# Tuning an antibody against ribosomal protein uS19

The target is uS19, a protein of the small ribosomal subunit, from the bacterium Ehrlichia ruminantium. The site in question spans neighbouring strands and the helices and loops around them, a surface that mixes hydrophobic, polar and charged side chains.

Target sequence: MSRSIKKPPFCAPHVLRLVNKAIAQNKLNSIINIHSRSSVILNKFIGLTFGVYNGKTYVPVKVNDNMIGRKFGEFSPTRRYTGHVGDKKVSRK

The binder is an antibody Fv, made of the variable domains of a heavy chain (HC) and a light chain (LC).

Starting sequences: VH: QVQLVQSGAEVKKPGASVKVSCKAFGYSFTKYLIHWVRQAPGQGLEWVGWINPDLGITNYAQKFQGRVTMTRDTSISTAYMELSRLRSDDTAVYYCARTLPRDRALAIWGQGTMVTVSS VL: DIQMTQSPSSVSASVGDRVTIACRASESVYKYLNWYQQRPGKAPQLLIYAASNLASGVPSRFSGSGSGTDFTLTINSLQPEDFATYYCQQDLRGSETFGGGTKLEIK

Predicted complex (target, then binder):
């Protein structure tokens, strides 16, 4: 099986704009709140802290080297009532 | 095996600049942040900033904004901190430090570089 | 910036004693709190990360606890080599501030 095709990681333009603005303004000391759970964590995000929304709160995500290539949503679990029908799914990586 | 080795002590006059180097050994230099922390004689630890060595992105403490520049040379696995317009209260030991794998705690420290600013 | 306050500023104790050192943050840092030991004339060394995790090679007599704003470092059965200054540090966000330090003197 060939793996010769590389696909660029998806990162929502809004997340990139927030990060680039924070870098340009030298305001990297604050938590950057985002809603994009599907965005991939990029190398330029190392050292930054994001508040990743899970439907109720912003969960702090301190980006480090082993998170690169994974999605923000993996680190901000969604909440479910025990009384709901759906199963709780755990993403493994 | 993993270590950070810093350049030697410096003596400077007020108004000058100093550039301290920090050479990394035993790990992939671009994978971890390098922090700079200083300590004036008899005083506590003071964070100066960090650099992401892969992309050169920096984050400086507000106190040093405009006077500090952090750079790196990935071909020789070396980070640099330059502090300009030196004052006597910049006299301190300057440390570089690297984070833990999978955390941001500072696990690996250089030996420190004494910078003395004398008028 | 998040302010980190340590207490006491110094403490004098005997070999074999139990010592606790407090660290308070001006706002919640969750569990993003580290402890460092600095022996005279030496670079700091990491003791505890993420409030309660012992760094590699650190003796088990050291322990950390707390979350949010209030944290403690405990040293059980104090040894002569524990004469040092101890610093807490938050790493929740980029300014990564340190406490003022607690100097531990061995009687």
């Amino acid at each position: 099986m060939s793996r010769s095709i590389k696909k660029p990681p998806f990162c929502a333009p809004h997340v990139l704009r927030l990060v680039n603005k924070a870098i340009a303004q030298n305001k990297l000391n604050s938590i950057i709140n985002i809603h994009s759970r599907s965005s991939v964590i990029l190398n330029k995000f190392i050292g930054l802290t994001f508040g990743v929304y899970n439907g109720k709160t912003y969960v702090p995500v301190k980006v480090n080297d082993n998170m690169i290539g994974r999605k923000f949503g993996e680190f901000s679990p969604t909440r479910r009532y025990t009384g709901h029908v759906g199963d709780k799914k755990v993403s493994r990586k | 095996q993993v270590q950070l080795v810093q350049s030697g002590a410096e003596v400077k006059k007020p108004g000058a600049s100093v550039k301290v180097s920090c050479k990394a050994f035993g790990y992939s230099f671009t994978k971890y942040l390098i922090h700079w922390v200083r300590q004036a004689p008899g005083q506590g630890l003071e964070w100066v900033g960090w650099i992401n060595p892969d992309l050169g992105i920096t984050n400086y403490a507000q106190k040093f904004q405009g006077r500090v520049t952090m750079t790196r040379d990935t071909s020789i696995s070396t980070a640099y901190m330059e502090l300009s317009r030196l004052r006597s209260d910049d006299t301190a030991v300057y440390y570089c430090a690297r984070t833990l794998p999978r955390d941001r705690a500072l696990a690996i420290w250089g030996q420190g570089t004494m910078v003395t600013v004398s008028s | 910036d998040i302010q980190m306050t340590q207490s006491p500023s110094s403490v004098s104790a005997s070999v074999g004693d139990r010592v606790t050192i407090a660290c308070r943050a001006s706002e919640s840092v969750y569990k993003y709190l580290n402890w460092y030991q600095q022996r005279p004339g030496k670079a700091p060394q990491l003791l505890i990360y993420a409030a309660s995790n012992l760094a590699s090679g650190v003796p088990s007599r050291f322990s950390g606890s707390g979350s949010g704003t209030d944290f403690t470092l405990t040293i059980n059965s104090l040894q002569p080599e524990d004469f040092a200054t101890y610093y807490c540090q938050q790493d929740l966000r980029g300014s990564e501030t340190f406490g003022g330090g607690t100097k531990l003197e061995i009687k």

All structures and binding effects described here are computed predictions, and none is a laboratory measurement. Residues are numbered sequentially along each chain, without an antibody numbering scheme. Binder residues carry an HC or LC label, and unlabelled residues belong to the target. Each design is built on the running best and compared with it, beginning with the starting Fv.

## The heavy chain at Asp65 and Asn43

With HC Lys31Asn, predicted binding is far weaker. The original lysine, in CDR-H1, lies against Asp65 and forms a salt bridge with it. Asparagine is shorter and neutral, so losing that charge pair is a likely cause, although the new complex is too uncertain for its contacts to be read. The lysine stays.

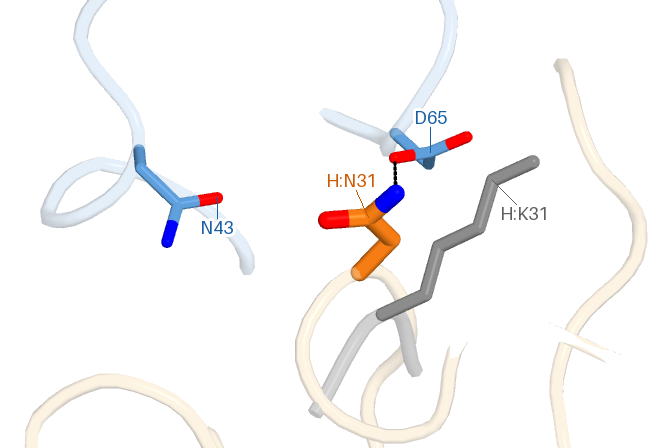
HC Lys31Asn with target Asn43 and Asp65, showing the old side chain in gray, the new one in orange and target residues in blue. Only one of the repeated predictions is pictured each time, with dashes for its possible hydrogen bonds; the text goes by what most predictions agree on, which may be fewer bonds.

HC Asn52Ser + HC Arg102Gln leaves the modelled interaction about the same, and neither swap is kept. In CDR-H2, HC Asn52 only grazes Asn43 and Ile46, and serine grazes just Ile46. In CDR-H3, HC Arg102 rests against Asn66 and uses its backbone to hydrogen-bond to Asn64 and Asp65. Glutamine retains only the Asn64 bond, which suggests that the arginine side chain offers little net benefit.

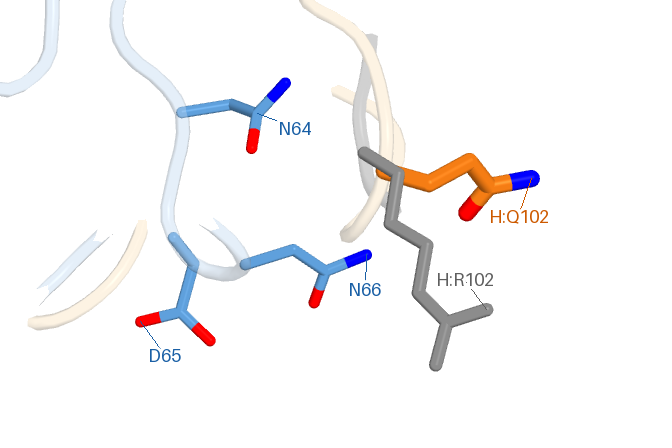
HC Arg102Gln with target Asn64, Asp65 and Asn66.

HC Asp54Ser makes no appreciable difference to predicted binding. This CDR-H2 aspartate both touches Asn43 and hydrogen-bonds to it, while the smaller serine manages the bond alone. Elsewhere, HC Arg104 gains bonds to the target backbone and LC Tyr32 loses contact with Pro60. These shifts may offset one another, and the running best is unchanged.

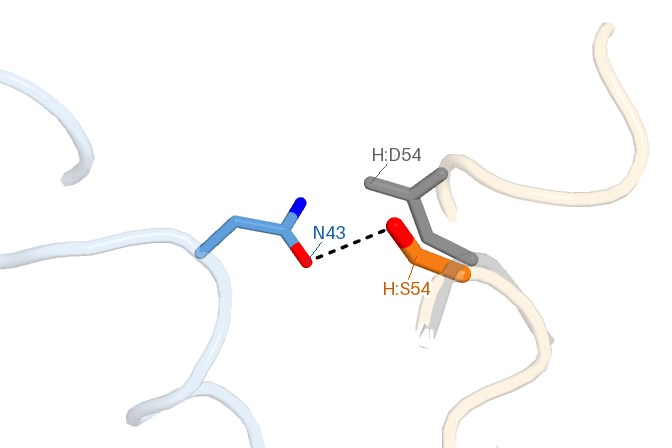
HC Asp54Ser with target Asn43.

## CDR-L3 beside Ile31 and Thr49

LC Leu92Tyr is predicted to weaken binding greatly. The leucine nestles against Ile31 and Pro60, while its backbone hydrogen-bonds to Thr49. With tyrosine, the antibody has no reliable placement on the target. A plausible reading is that a large ring with a polar tip fits poorly where a compact hydrophobic side chain sits well, and the leucine is retained.

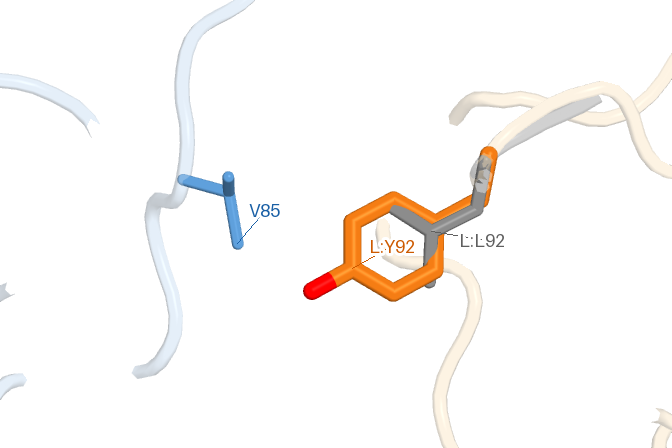
LC Leu92Tyr with target Val85, the old binder overlaid on the new pose.

With LC Arg93Ala, the modelled interaction gets much weaker, and the swap is dropped. The arginine only brushes Asn29, Ser30, Ile31 and Thr49, and the alanine design gives no trustworthy arrangement to compare. Such light contacts do not explain so large a loss. The arginine might help shape the loop, but that is conjecture.

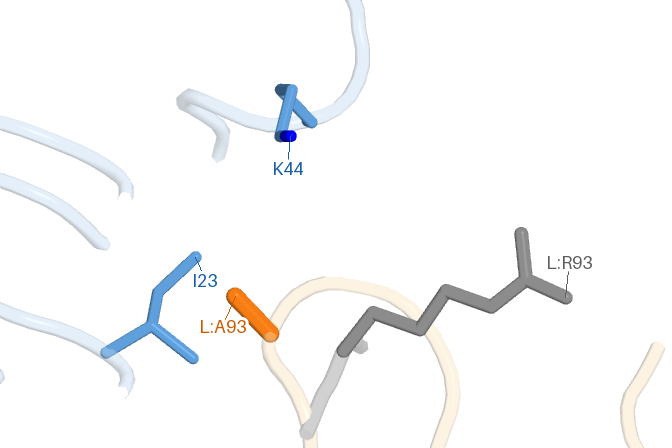
LC Arg93Ala with target Ile23 and Lys44, the old binder overlaid on the new pose.

## The CDR3 loops from Lys62 to Asn66

HC Arg102Asn leaves predicted binding essentially level and is not carried forward. Asparagine keeps the backbone bond to Asn64 and the contact with Asn66, but loses the bond to Asp65. Next door, HC Asp103 picks up a salt bridge with target Arg92. Again, a long positive side chain appears dispensable here.

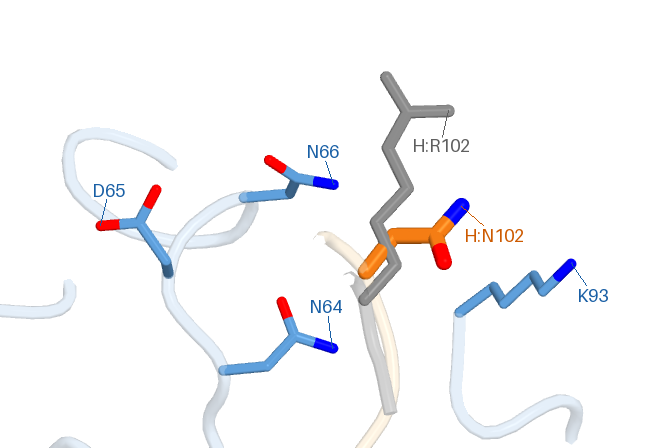
HC Arg102Asn with target Asn64, Asp65, Asn66 and Lys93.

For HC Arg104Lys + LC Gly94Thr, predicted binding is far weaker. HC Arg104 hydrogen-bonds to Thr49 and the backbone of Gly47, and lies against Lys62 despite their shared positive charge. LC Gly94 skims Leu28 and Asn29. Lysine would keep the repulsion while giving up arginine's broad hydrogen-bonding group, and threonine could strain a loop that relies on glycine's flexibility. The new geometry is uncertain and either swap could be responsible, so both are set aside.

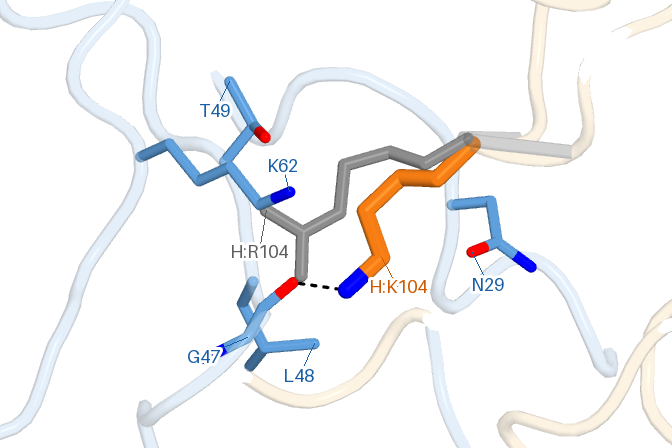
HC Arg104Lys with target Asn29, Gly47, Leu48, Thr49 and Lys62, the old binder overlaid on the new pose.

HC Arg102Lys + LC Asp91Glu is predicted to weaken binding, and the starting Fv remains the running best. The lysine holds on to Asn64 and Asn66 but loses the backbone bond to Asp65. In CDR-L3, glutamate preserves aspartate's salt bridge with Lys62 and adds packing and a backbone bond to it. However, contacts with Gly47, Lys44 and Asn29 disappear elsewhere. Since HC position 102 tolerates other swaps, the longer glutamate may be nudging the interface out of place, though it is not tested alone.

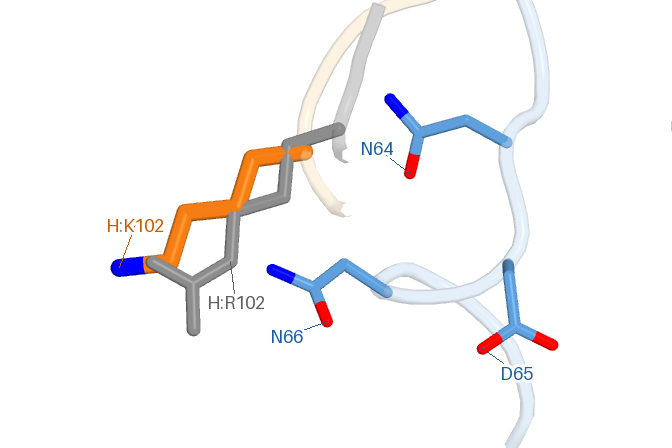
HC Arg102Lys with target Asn64, Asp65 and Asn66.

## CDR-H2 against Ile23, Asn43 and Lys44

With HC Asp54Gln + HC Ile57Asp, the modelled interaction gets far weaker, and neither swap survives. Beforehand, HC Asp54 bonds to Asn43, and HC Ile57 leans on Ile23 and Lys44. Afterwards, the complex cannot be placed with confidence. Putting a carboxylate against hydrophobic Ile23 is a plausible penalty, but the extra length of glutamine could contribute too.

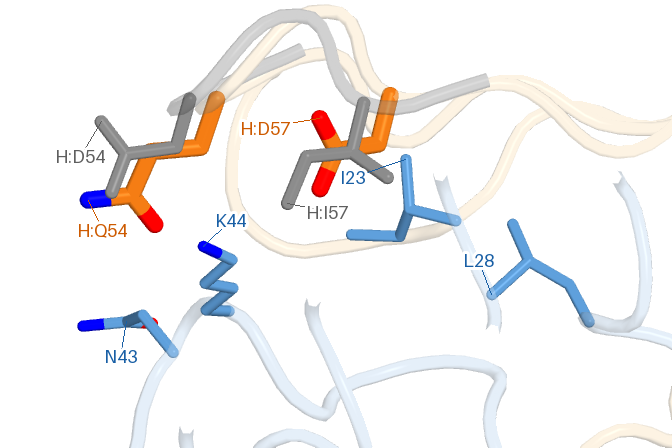
HC Asp54Gln + HC Ile57Asp with target Ile23, Leu28, Asn43 and Lys44.

HC Asp54Asn is predicted to strengthen binding, and this design becomes the running best. Asparagine keeps both the hydrogen bond and the packing with Asn43. Further away, HC Arg104 gains a bond to the Leu48 backbone, and its charge is no longer close to that of Lys62. The position may prefer a neutral group of aspartate's size, which would fit the lack of gain from the smaller serine.

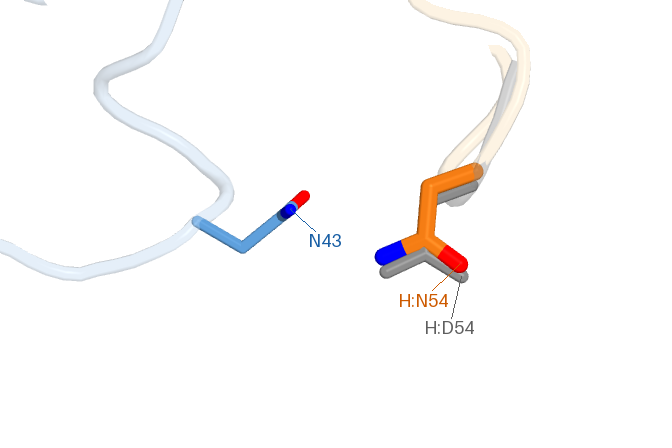
HC Asp54Asn with target Asn43.

## CDR-H3 along Val63 and Asn64

With HC Arg102Gly, predicted binding is stronger, and the swap is carried forward. In the running best, the arginine touches Asn66 and makes a backbone bond to Asn64. Glycine gives up Asn66 but bonds to both Asn64 and Asp65. The light chain also gains hydrogen bonds to Lys62 and Asn29, while HC Arg104 loses its bonds to Gly47 and Leu48. Glycine can adopt backbone angles that other residues find difficult, which may help the loop settle.

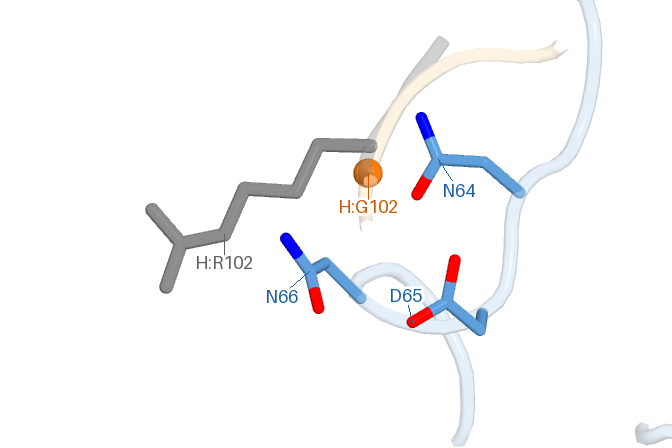
HC Arg102Gly with target Asn64, Asp65 and Asn66.

HC Arg104Asn + LC Asp91Asn makes the modelled interaction stronger, giving a new running best. By this stage, HC Arg104 bonds to the backbone of Lys62 and again sits near its positive charge. Asparagine keeps the packing against Lys62, removes the repulsion and bonds to the Val63 backbone instead. LC Asp91 has already lost its salt bridge, and its replacement retains the backbone bond to Lys62. Relief of charge repulsion is an appealing explanation, but the gain belongs to the pair.

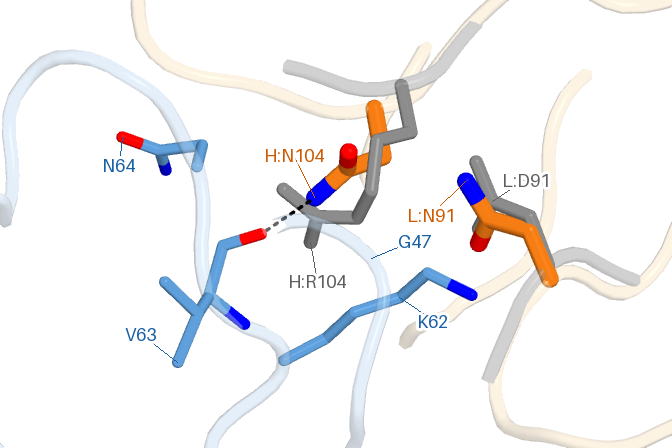
HC Arg104Asn + LC Asp91Asn with target Gly47, Lys62, Val63 and Asn64.

After HC Asn104Glu, predicted binding is about the same, so the asparagine stays. Glutamate stretches along Lys62, Val63 and Asn64, but loses the hydrogen bond to Val63 and brings its negative charge near Asp65. Broader packing may be balancing those costs. With Lys62 and Asp65 both within reach, a charge of either sign here can meet a like charge.

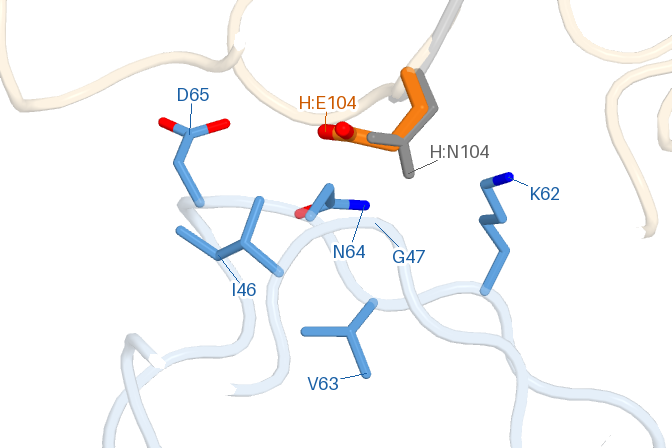
HC Asn104Glu with target Ile46, Gly47, Lys62, Val63, Asn64 and Asp65.

HC Pro101Lys + HC Gly102Asn has little effect on the modelled interaction and is not adopted. HC position 101 hardly reaches the target as either proline or lysine. The asparagine preserves glycine's backbone bonds and adds contact with Asn66, while other packing against Asp65 and Ile31 is lost. In this pairing, at least, glycine is not the only way to present that backbone.

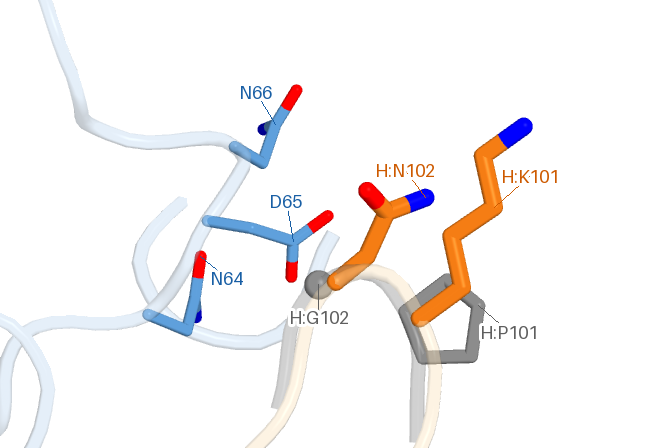
HC Pro101Lys + HC Gly102Asn with target Asn64, Asp65 and Asn66.

## The loops facing Asp65, Gly47 and Asn29

With HC Tyr32Lys + HC Trp50Tyr, predicted binding holds roughly steady, leaving the running best as it is. In CDR-H1, lysine keeps tyrosine's contact with Asp65 and adds a salt bridge. In CDR-H2, tryptophan covers Gly47 and Leu48, whereas the smaller tyrosine touches only Gly47 and bonds to its backbone. The new polar contacts may simply compensate for the lost hydrophobic cover.

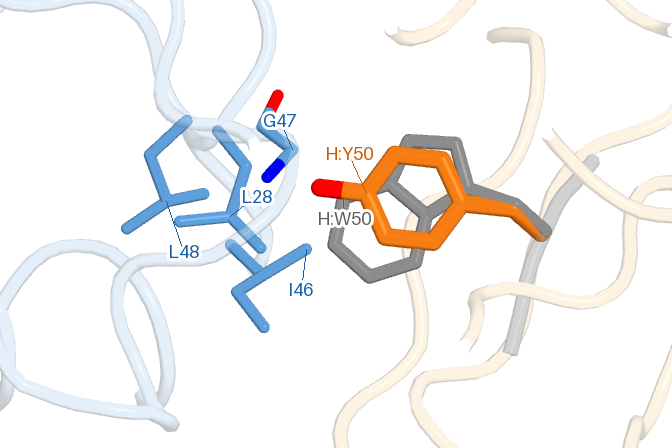
HC Trp50Tyr with target Leu28, Ile46, Gly47 and Leu48.

HC Tyr32His + LC Ser95Pro is predicted to strengthen binding slightly, and both swaps join the running best. Histidine rests against Asp65, as tyrosine does. LC Ser95 has no consistent target contact at this point, and proline only just reaches Asn29. Proline might stiffen CDR-L3, but the contacts do not account for the small gain.

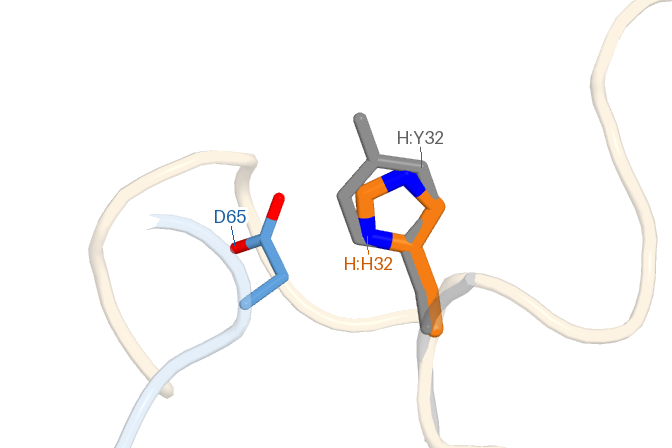
HC Tyr32His with target Asp65.

With HC Leu33Gln + LC Gly94Tyr, the modelled interaction gets weaker, and the pair is discarded. In CDR-H1, glutamine keeps leucine's contact with Ile46 and adds a bond to its backbone. Where glycine only grazes Asn29, tyrosine spreads across Leu28, Asn29, Gly47 and Lys62, hydrogen-bonding to the latter two. Yet HC Asn52 loses a hydrogen bond to Asn43, and HC Asn59 and HC Tyr60 lose theirs to Asn29. The new contacts may come at the expense of a more useful network around CDR-H2.

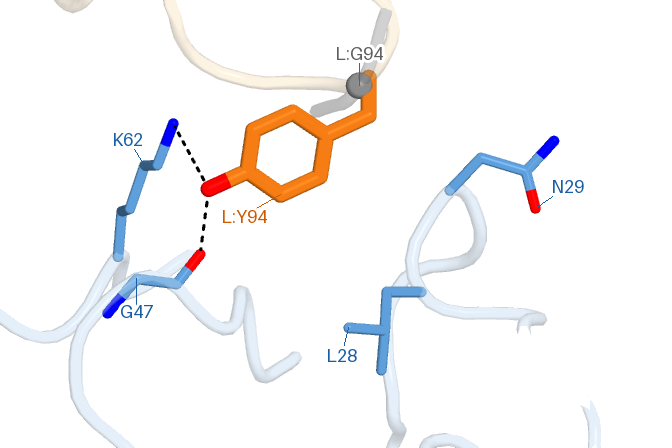
LC Gly94Tyr with target Leu28, Asn29, Gly47 and Lys62.

## The whole interface

The best design overall carries HC Tyr32His + HC Asp54Asn + HC Arg102Gly + HC Arg104Asn + LC Asp91Asn + LC Ser95Pro. Its predicted binding is far stronger than that of the starting Fv, and its interface is modelled with confidence.

Final sequences: VH: QVQLVQSGAEVKKPGASVKVSCKAFGYSFTKHLIHWVRQAPGQGLEWVGWINPNLGITNYAQKFQGRVTMTRDTSISTAYMELSRLRSDDTAVYYCARTLPGDNALAIWGQGTMVTVSS VL: DIQMTQSPSSVSASVGDRVTIACRASESVYKYLNWYQQRPGKAPQLLIYAASNLASGVPSRFSGSGSGTDFTLTINSLQPEDFATYYCQQNLRGPETFGGGTKLEIK

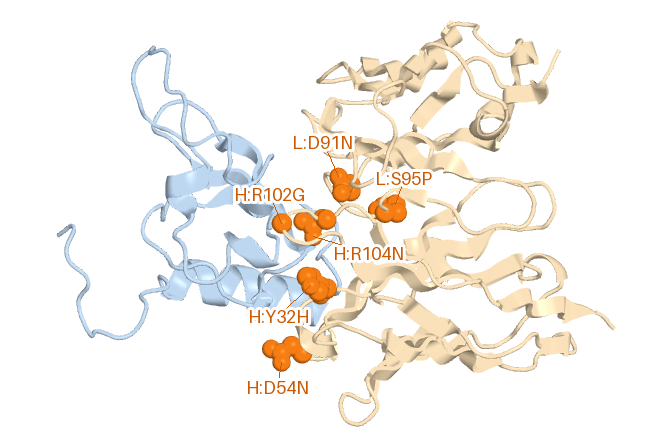
The whole final complex, with the target in pale blue, the binder in pale orange and side chains that differ from the start as orange spheres.

## What uS19 wants from a binder

The predictions favor hydrophobic side chains on the target's nonpolar patches: LC Leu92 against Ile31 and Pro60, HC Ile57 against Ile23, HC Leu33 against Ile46, and an aromatic ring at HC position 50 over Gly47. LC Tyr30 and LC Tyr32 also cover Pro60, though neither is varied.

Around those patches, they favor compact, neutral hydrogen-bonding groups. Asparagines at HC positions 52 and 54 meet Asn43, HC Asn59 meets Asn29, and the pair HC Asn104 and LC Asn91 engages Lys62 and Val63. HC position 102 works mainly through its backbone, and glycine serves well there. Charge appears useful in selected places: LC Glu96 forms a salt bridge with Lys62 in the final model, and HC Lys31 and LC Arg93 are worth keeping, since the one replacement tried at each sharply weakens predicted binding.

The predictions argue against tyrosine at LC position 92. Less directly, because the evidence comes from paired swaps, they discourage aspartate at HC position 57, glutamate at LC position 91, lysine at HC position 104 and bulkier replacements for LC Gly94. Extra contacts alone do not ensure stronger predicted binding, so each swap is best judged together with what it disturbs across the rest of the interface.